Tuning an antibody Fv against a bacterial four-helix bundle protein

The target, a four-helix bundle protein from bacteria: MFQFENLIVWQKSIDYADRIYDLTDRFPRDEKFGLTAQLRRAAVSISSNIAEGDGRTSKTDHARFIEIAYGSLMETISQVTLAARRQWLSDDELAKLRHAAEEIARMLSGLRRSILAPSNKQ

The starting antibody Fv: VH: DVQLKQSGPGLVQPSQSLSITCTVSGFSLTSSAFHWVRQSPGKGLEWLGVILQYEFEFYNAAFISRLTISKDNSKSQVFFKMNSLQANDTGIYYCGRQENWATNMYWGQGTSVTVSS VL: DIQMTQTTSSLSASLGDRVTISCRASQDIIIELNWYQQKPDGTVKLLIYYASDLKSGVPSRFSGSGSGTDYSLTISNLEQEDIATYFCQQKIIIPGTFGGGTKLEIK

Structure prediction before any mutation:
């Protein structure tokens, strides 16, 4: 089991991405290379960047990957909001995605803040 | 109101299996993650595993070989099954519900399990 | 696994007192820490999440603080209903390990 697999924020980001794959299966077929592809890419990027950052020895590099993960999470929220306005997602489905994303966002912000905090000499 | 009601046997023979059902009322199972935790005199509180909203499962490595967590969304039930129980598995077993957007944790009433020889 | 240590297993205090319960992690847990109250009848309730965020419905006399490896739960103006055992839990990596608990009693 790789170290990053034990991270709860990574586990939640995988679950979030899997939900997005399930929901996007119902998007119009015309969006296969449009919003469906973009949203799936952004969702996968969250967990991928968490994992890559955990593999970096530099605190600056680690924080940079966490920032990218956070940005990808925000991108998914923008995209699912559009999908809900197009009625490809219900208001309830959007609310559930937003709730999951809010938890992941807090974890990513806390992690970045901890990485960049003044050095703990322990 | 959200309620977590646990069922299962109180007494288990050594080397047998323990099954506990956590029945949830007041909301759909697809909105939450479900954890299992036990409390024993020798080891205190131990986190055992979780089934996430989309049914990904993660386990404490010490239990992964003999523990299975599952759920049935249509019955609003979360299932706990642990094999090969021994005396040191005696304790109180809790299910817990966690909402995704907050770390709100609602605990069931607990299931007291005694493993007797 | 991350070890969570509550060095004080039992604490006695008077009504109206301010008490502080400590929790130390074996590594940085980046405020991913919950505090729980277990009443004598066995019921368990979440008090604090993310080290300092008060769960809705919990009295404001409860507060949490800390960062890195050192965290604490403070109860101001102690009341009879606060008789319980208090546990911390880290939520950064699995298994989400708990402290050994601190039993609070009223003198």
């Amino acid at each position: 089991m790789f170290q990053f697999e034990n991270l709860i924020v990574w586990q939640k980001s995988i679950d979030y991405a899997d939900r997005i794959y399930d929901l996007t299966d119902r998007f119009p077929r015309d969006e296969k290379f449009g919003l469906t592809a973009q949203l799936r890419r952004a969702a996968v990027s969250i967990s991928s960047n968490i994992a890559e950052g955990d593999g970096r020895t530099s605190k600056t590099d680690h924080a940079r990957f966490i920032e990218i993960a956070y940005g990808s999470l925000m991108e998914t929220i923008s995209q699912v909001t559009l999908a809900a306005r197009r009625q490809w997602l219900s208001d309830d489905e959007l609310a559930k995605l937003r709730h999951a994303a809010e938890e992941i966002a807090r974890m990513l912000s806390g992690l970045r803040r901890s990485i960049l905090a003044p050095s703990n000499k322990q | 109101d959200v309620q977590l009601k646990q069922s299962g046997p109180g007494l288990v023979q050594p080397s047998q299996s323990l099954s506990i059902t956590c029945t949830v009322s007041g909301f759909s199972l697809t909105s939450s993650a479900f954890h299992w935790v036990r409390q024993s005199p020798g080891k205190g509180l131990e986190w055992l595993g979780v089934i996430l909203q989309y049914e990904f499962e993660f386990y404490n490595a010490a239990f992964i070989s003999r523990l299975t967590i599952s759920k049935d969304n249509s019955k609003s039930q979360v299932f706990f099954k642990m094999n090969s129980l021994q005396a040191n598995d005696t304790g109180i077993y809790y299910c817990g519900r966690q909402e995704n957007w907050a770390t709100n944790m609602y605990w069931g009433q607990g299931t007291s399990v005694t493993v007797s020889s | 696994d991350i070890q969570m240590t509550q060095t004080t297993s039992s604490l006695s205090a008077s009504l109206g007192d301010r008490v502080t319960i400590s929790c130390r992690a074996s590594q940085d847990i980046i405020i991913e820490l919950n505090w729980y109250q277990q009443k004598p009848d066995g019921t368990v309730k979440l008090l604090i999440y993310y080290a300092s965020d008060l769960k809705s419905g919990v009295p404001s006399r409860f507060s949490g603080s800390g960062s890195g490896t050192d965290y604490s739960l403070t109860i101001s103006n102690l009341e009879q209903e606060d008789i319980a055992t208090y546990f911390c839990q880290q939520k950064i990596i699995i298994p989400g390990t708990f402290g050994g608990g601190t039993k609070l009693e009223i003198k």

The site is mostly helical. The heavy-chain CDR-H2 loop covers target residues from Trp10 to Arg19, and CDR-H3 reaches target His99. The light chain meets target Asn6 to Ile8 and the stretch from Arg106 to Ser114. Numbering runs sequentially along each chain, without an antibody scheme.

All structures and outcomes here are predictions from a modelled interface, not measurements. Each variant is compared with the parent, the best design up to that point.

What does heavy-chain F56I do in CDR-H2?

Result: It ranks about the same as the parent and is not kept. Phe56 rests against target Ile14 and Asp18, whereas the smaller isoleucine makes no lasting contact. The ring's contacts therefore seem to contribute little in this design.

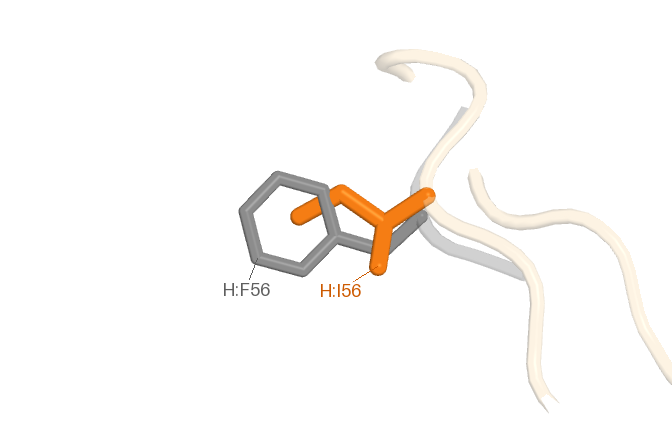
Heavy-chain F56I, with the old binder laid onto the new pose, the old side chain gray and the new one orange; target residues, blue in these close-ups, are too distant to be drawn here. The close-ups each come from a single predicted structure, whose polar contacts are dashed; the text follows the consensus of the predictions, so the two can differ.

How does heavy-chain Y54D fare in the same loop?

Result: This variant underperforms in silico. Tyr54 lies across target Asp18 and Arg19, and with aspartate the complex cannot be modelled reliably. Although aspartate could in principle pair with Arg19, it gives up the ring's surface and brings negative charge near target Asp15, Asp18 and Asp22, a likely drawback.

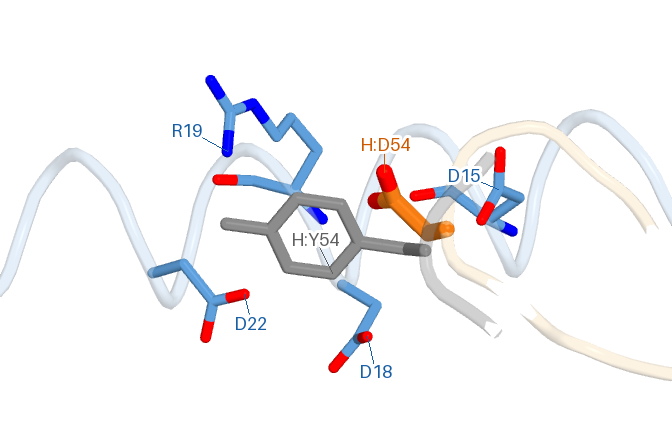
Heavy-chain Y54D with target Asp15, Asp18, Arg19 and Asp22.

What about heavy-chain F58L together with heavy-chain W101L?

Result: The pair ranks worse. In the parent, Phe58 in CDR-H2 sits against target Trp10 and Gln11, and Trp101 in CDR-H3 against target His99. The variant has no dependable pose. Leucine is hydrophobic but lacks a broad, flat face, which could matter at either position.

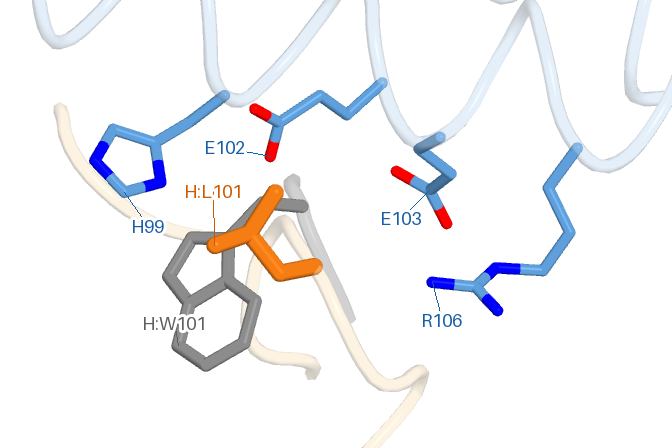
Heavy-chain W101L with target His99, Glu102, Glu103 and Arg106.

What happens with light-chain E32F and I92D?

Result: They underperform the parent in silico. Glu32 in CDR-L1 touches target Met107, and Ile92 in CDR-L3 forms a backbone hydrogen bond with target Ile8. The variant's placement is uncertain. Removing an acid near target Arg106 might hurt, as might putting one beside hydrophobic Ile8, but the effects cannot be separated.

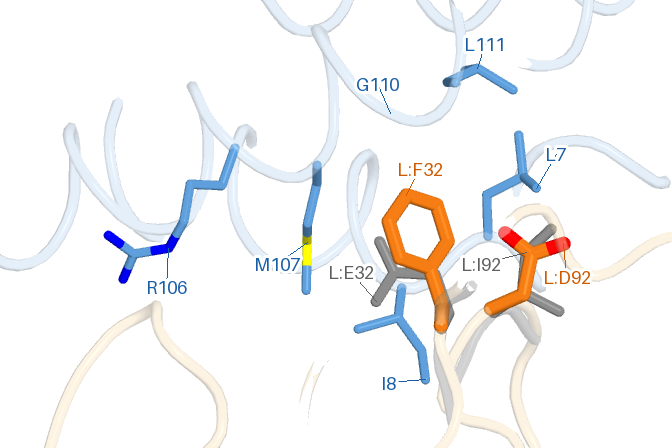
Light-chain I92D and E32F, laid onto the earlier pose, with target Leu7, Ile8, Arg106, Met107, Gly110 and Leu111.

How do heavy-chain Y54D and F56A behave together?

Result: The combination ranks worse. It removes the rings covering target Ile14, Asp18 and Arg19, and no convincing pose emerges. Y54D already underperforms alone, so this says little about alanine at position 56.

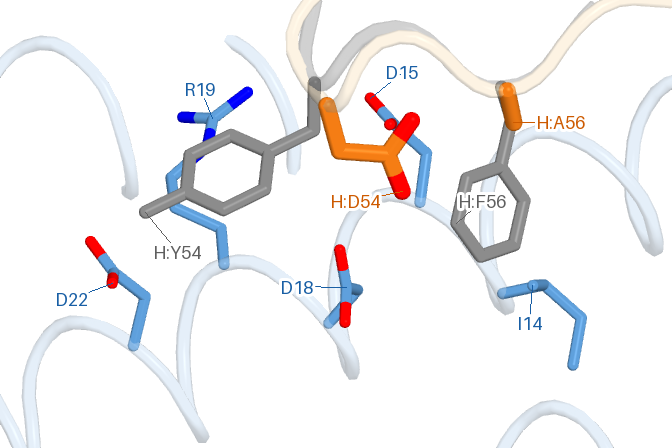
Heavy-chain Y54D and F56A, laid onto the earlier pose, with target Ile14, Asp15, Asp18, Arg19 and Asp22.

What is the effect of heavy-chain F58Y?

Result: The parent outperforms it in silico. Tyrosine keeps the ring that meets target Trp10 and Gln11 and adds only a hydroxyl, yet the modelled complex becomes unreliable. The spot may lack room or a hydrogen-bond partner for that group.

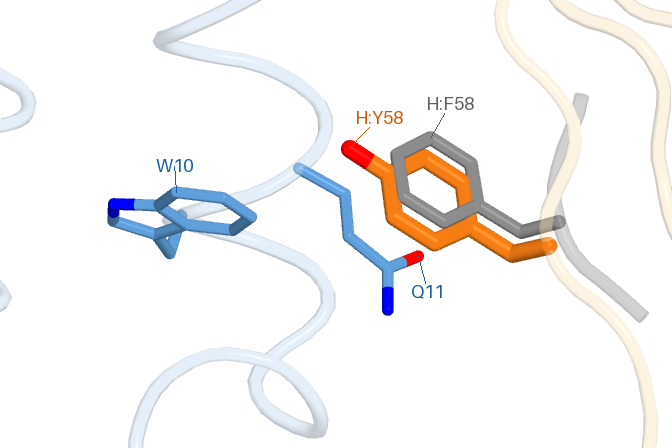
Heavy-chain F58Y with target Trp10 and Gln11.

What follows from heavy-chain T30F with light-chain D28G?

Result: This variant ranks worse. Heavy-chain Thr30 in CDR-H1 has no regular target contact, while light-chain Asp28 in CDR-L1 hydrogen-bonds to target Ser114. Glycine has no side chain to make that bond, which is a plausible cost. With the pose in doubt, however, the new phenylalanine could also be responsible.

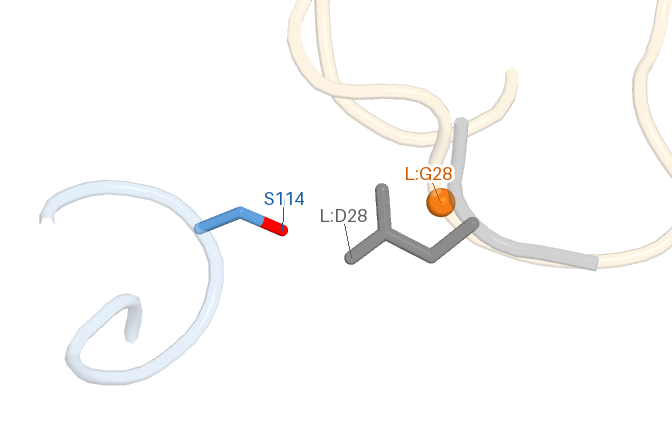
Light-chain D28G with target Ser114.

How does heavy-chain F58R compare?

Result: It underperforms in silico. A flexible, charged side chain replaces the ring beside target Trp10 and Gln11, and the binder finds no trustworthy placement. Taken with the tyrosine result, this suggests a preference for a compact, nonpolar ring.

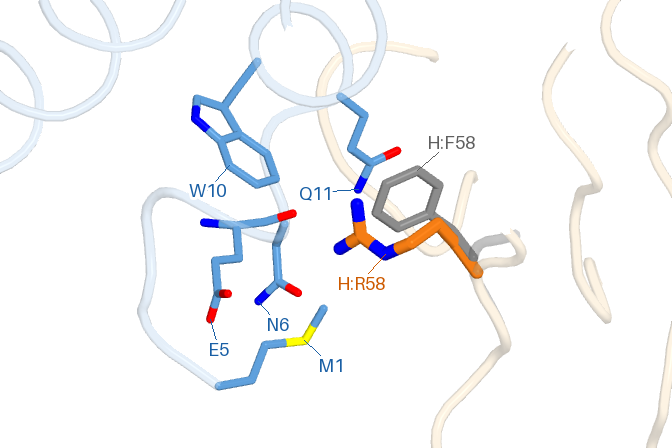
Heavy-chain F58R, laid onto the earlier pose, with target Met1, Glu5, Asn6, Trp10 and Gln11.

What do light-chain I31D and I93K do?

Result: The variant outperforms the parent in silico, and both changes are carried forward. Ile31 in CDR-L1 only grazes target Arg113, and Asp31 has no persistent contact. In CDR-L3, Ile93 touches target Asn6 and Leu7, while Lys93 keeps Leu7 alone. Light-chain Ile30 also gains contact with target Met107 and loses Ser114.

These contacts do not clearly explain the gain. Charged residues may suit partly exposed positions better than isoleucine, and lysine's hydrocarbon stem can still lie along a leucine, but neither change can be credited separately.

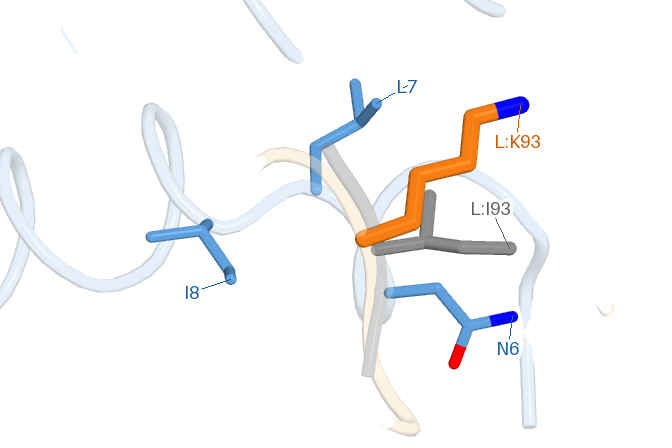
Light-chain I93K with target Asn6, Leu7 and Ile8.

What comes of light-chain I30L in CDR-L1?

Result: It ranks far worse. Ile30 nestles against target Met107, Gly110 and Leu111, where the glycine leaves a shallow hollow on the helix. With leucine there is no reliable pose. The two side chains are alike in size and hydrophobicity but branch at different carbons, so shape probably matters here.

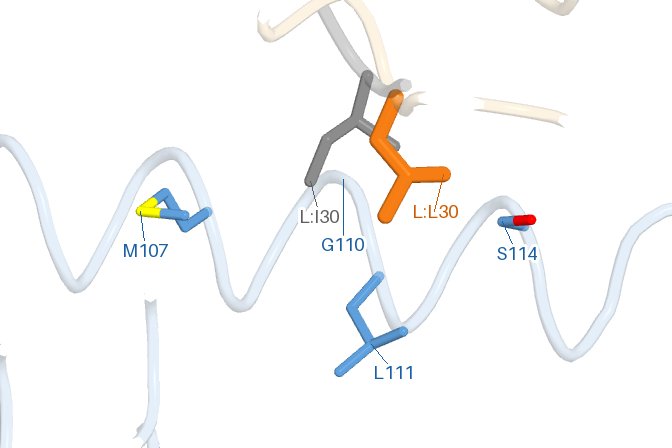
Light-chain I30L with target Met107, Gly110, Leu111 and Ser114.

And light-chain I92L, in CDR-L3?

Result: The ranking is essentially unchanged, and the parent stays. Leu92 retains the backbone hydrogen bond with target Ile8, although light-chain Ile30 loses touch with target Met107. A contact made through the main chain can plausibly tolerate a similar side chain.

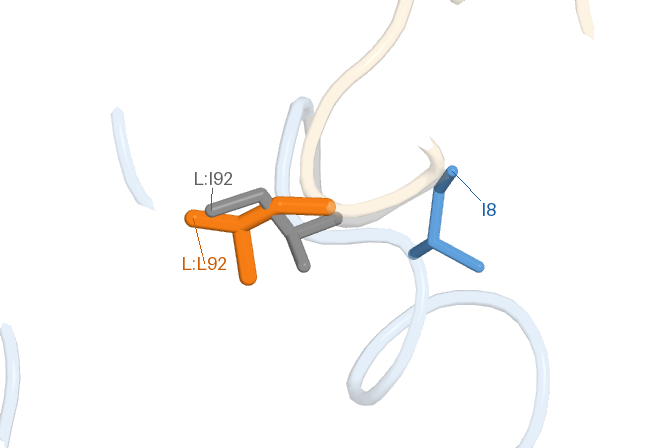
Light-chain I92L with target Ile8.

How do light-chain I30N and K91M fare?

Result: Together they rank worse, and the predicted pose is uncertain. Asparagine puts a polar amide where Ile30 meets target Met107, Gly110 and Leu111, while Lys91 in CDR-L3 only brushes target Ile8 and Met107. Given its sensitivity to leucine, position 30 is the likelier cause, though methionine's own effect is unknown.

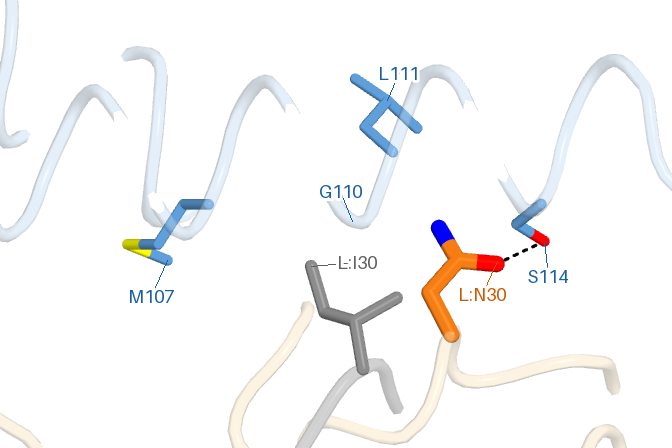
Light-chain I30N with target Met107, Gly110, Leu111 and Ser114.

What about light-chain K93Q with I94L?

Result: This CDR-L3 variant underperforms in silico. Position 93 moves from target Leu7 to Asn6. Position 94 keeps its backbone hydrogen bond with Asn6 but trades packing against target Met1 and Asn6 for Ile8 and Gln11. Heavy-chain Leu52 also loses target Asp15. The new contacts apparently fail to make up for the old, and either change could be the cause.

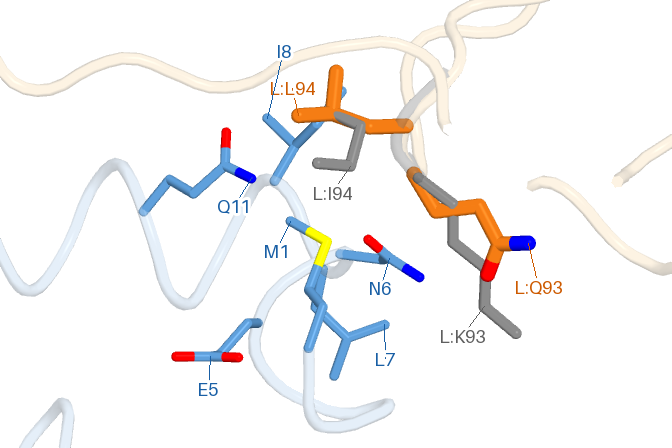
Light-chain I94L and K93Q with target Met1, Glu5, Asn6, Leu7, Ile8 and Gln11.

What happens when heavy-chain F58L joins light-chain I30E?

Result: The variant ranks far worse and yields no credible pose. It removes the ring beside target Trp10 and Gln11 and puts a charge against nonpolar target Met107, Gly110 and Leu111. Both positions have proved sensitive to single changes, so both may contribute.

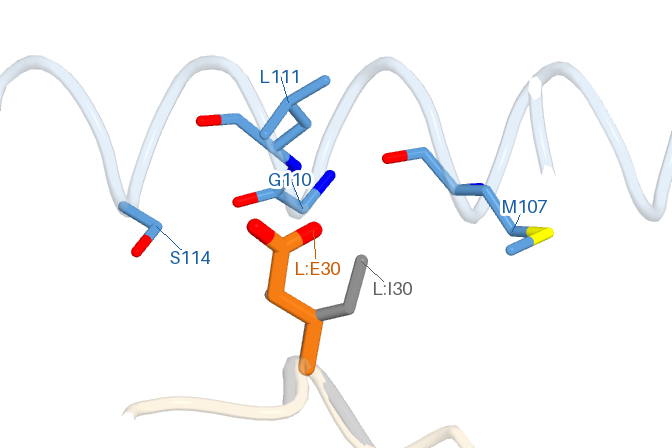
Light-chain I30E, laid onto the earlier pose, with target Met107, Gly110, Leu111 and Ser114.

What does light-chain K91Q do?

Result: It outperforms the parent in silico by a wide margin and is carried forward. Like lysine, glutamine makes only glancing contact with target Ile8 and Met107. The new contacts arise elsewhere: heavy-chain Gln53 meets target Asp15, heavy-chain Phe56 reaches target Trp10, and light-chain Ile94 settles against target Ile8.

A shorter, neutral side chain may let the binder seat more closely by removing a charge from beside hydrophobic residues. Methionine is also neutral, but its pairing with I30N could have masked any benefit.

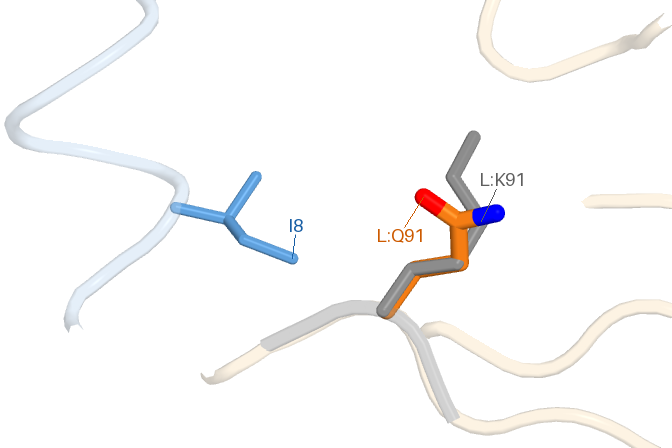
Light-chain K91Q with target Ile8.

How does heavy-chain A102R with light-chain P95T compare?

Result: The pair ranks far worse, so the parent stands. Heavy-chain Ala102 in CDR-H3 lightly touches target Lys12, His99 and Glu103, and light-chain Pro95 in CDR-L3 has no consistent contact. The variant cannot be placed with confidence. Arginine might crowd a space that suits alanine, or losing proline might loosen the loop that hydrogen-bonds to the target backbone.

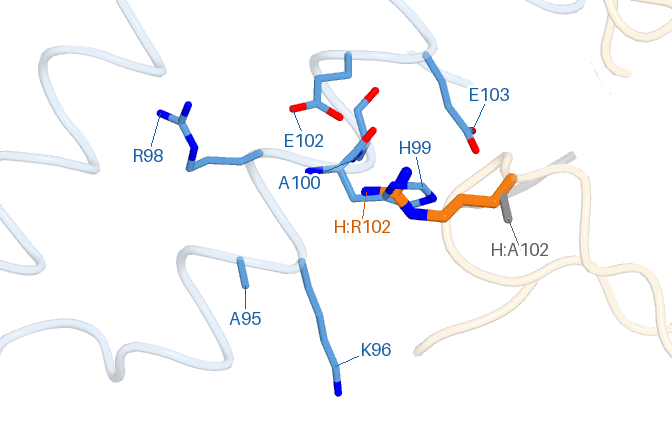
Heavy-chain A102R, laid onto the earlier pose, with target Ala95, Lys96, Arg98, His99, Ala100, Glu102 and Glu103.

The best design overall carries light-chain I31D, K91Q and I93K. It ranks far better than the start, and its interface is predicted with confidence.

Its sequence: VH: DVQLKQSGPGLVQPSQSLSITCTVSGFSLTSSAFHWVRQSPGKGLEWLGVILQYEFEFYNAAFISRLTISKDNSKSQVFFKMNSLQANDTGIYYCGRQENWATNMYWGQGTSVTVSS VL: DIQMTQTTSSLSASLGDRVTISCRASQDIIDELNWYQQKPDGTVKLLIYYASDLKSGVPSRFSGSGSGTDYSLTISNLEQEDIATYFCQQQIKIPGTFGGGTKLEIK

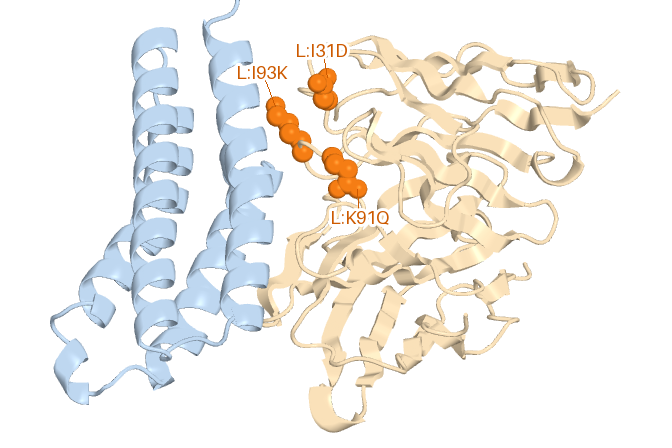
The final complex, with the target pale blue, the binder pale orange and the side chains that differ from the start as orange spheres.

So what does this target want from a binder?

On the heavy chain, the predictions favor Phe58 against target Trp10 and Gln11, with neither tyrosine nor arginine serving instead. They favor Tyr54 over an acid; in the final model it covers target Asp18 and Arg19 and hydrogen-bonds to Asp22. Leu52 and Gln53 meet target Asp15, Trp101 lies against Asp15, Tyr16 and Ala100, and the Thr103 backbone bonds to Glu103, though none of these is tested alone. Position 56 tolerates isoleucine in the starting design.

On the light chain, the predictions favor isoleucine at position 30, against target Met107 and Gly110, where even leucine is costly. Nearby, the final model has Asp28 bonded to target Ser114, Glu32 in a salt bridge with Arg106, and Tyr50 against that same arginine. Positions 92 and 94 make backbone hydrogen bonds with target Ile8 and Asn6, and position 92 accepts isoleucine or leucine. Neutral Gln91 is strongly favored over lysine, and Asp31 with Lys93 is favored as a pair.

The predictions argue against reshaping light-chain Ile30, replacing heavy-chain Phe58 or Tyr54 with the residues tried, and placing lysine at light-chain position 91. The computed gains come from light-chain positions with modest direct contact, while the closely fitting side chains stay in place.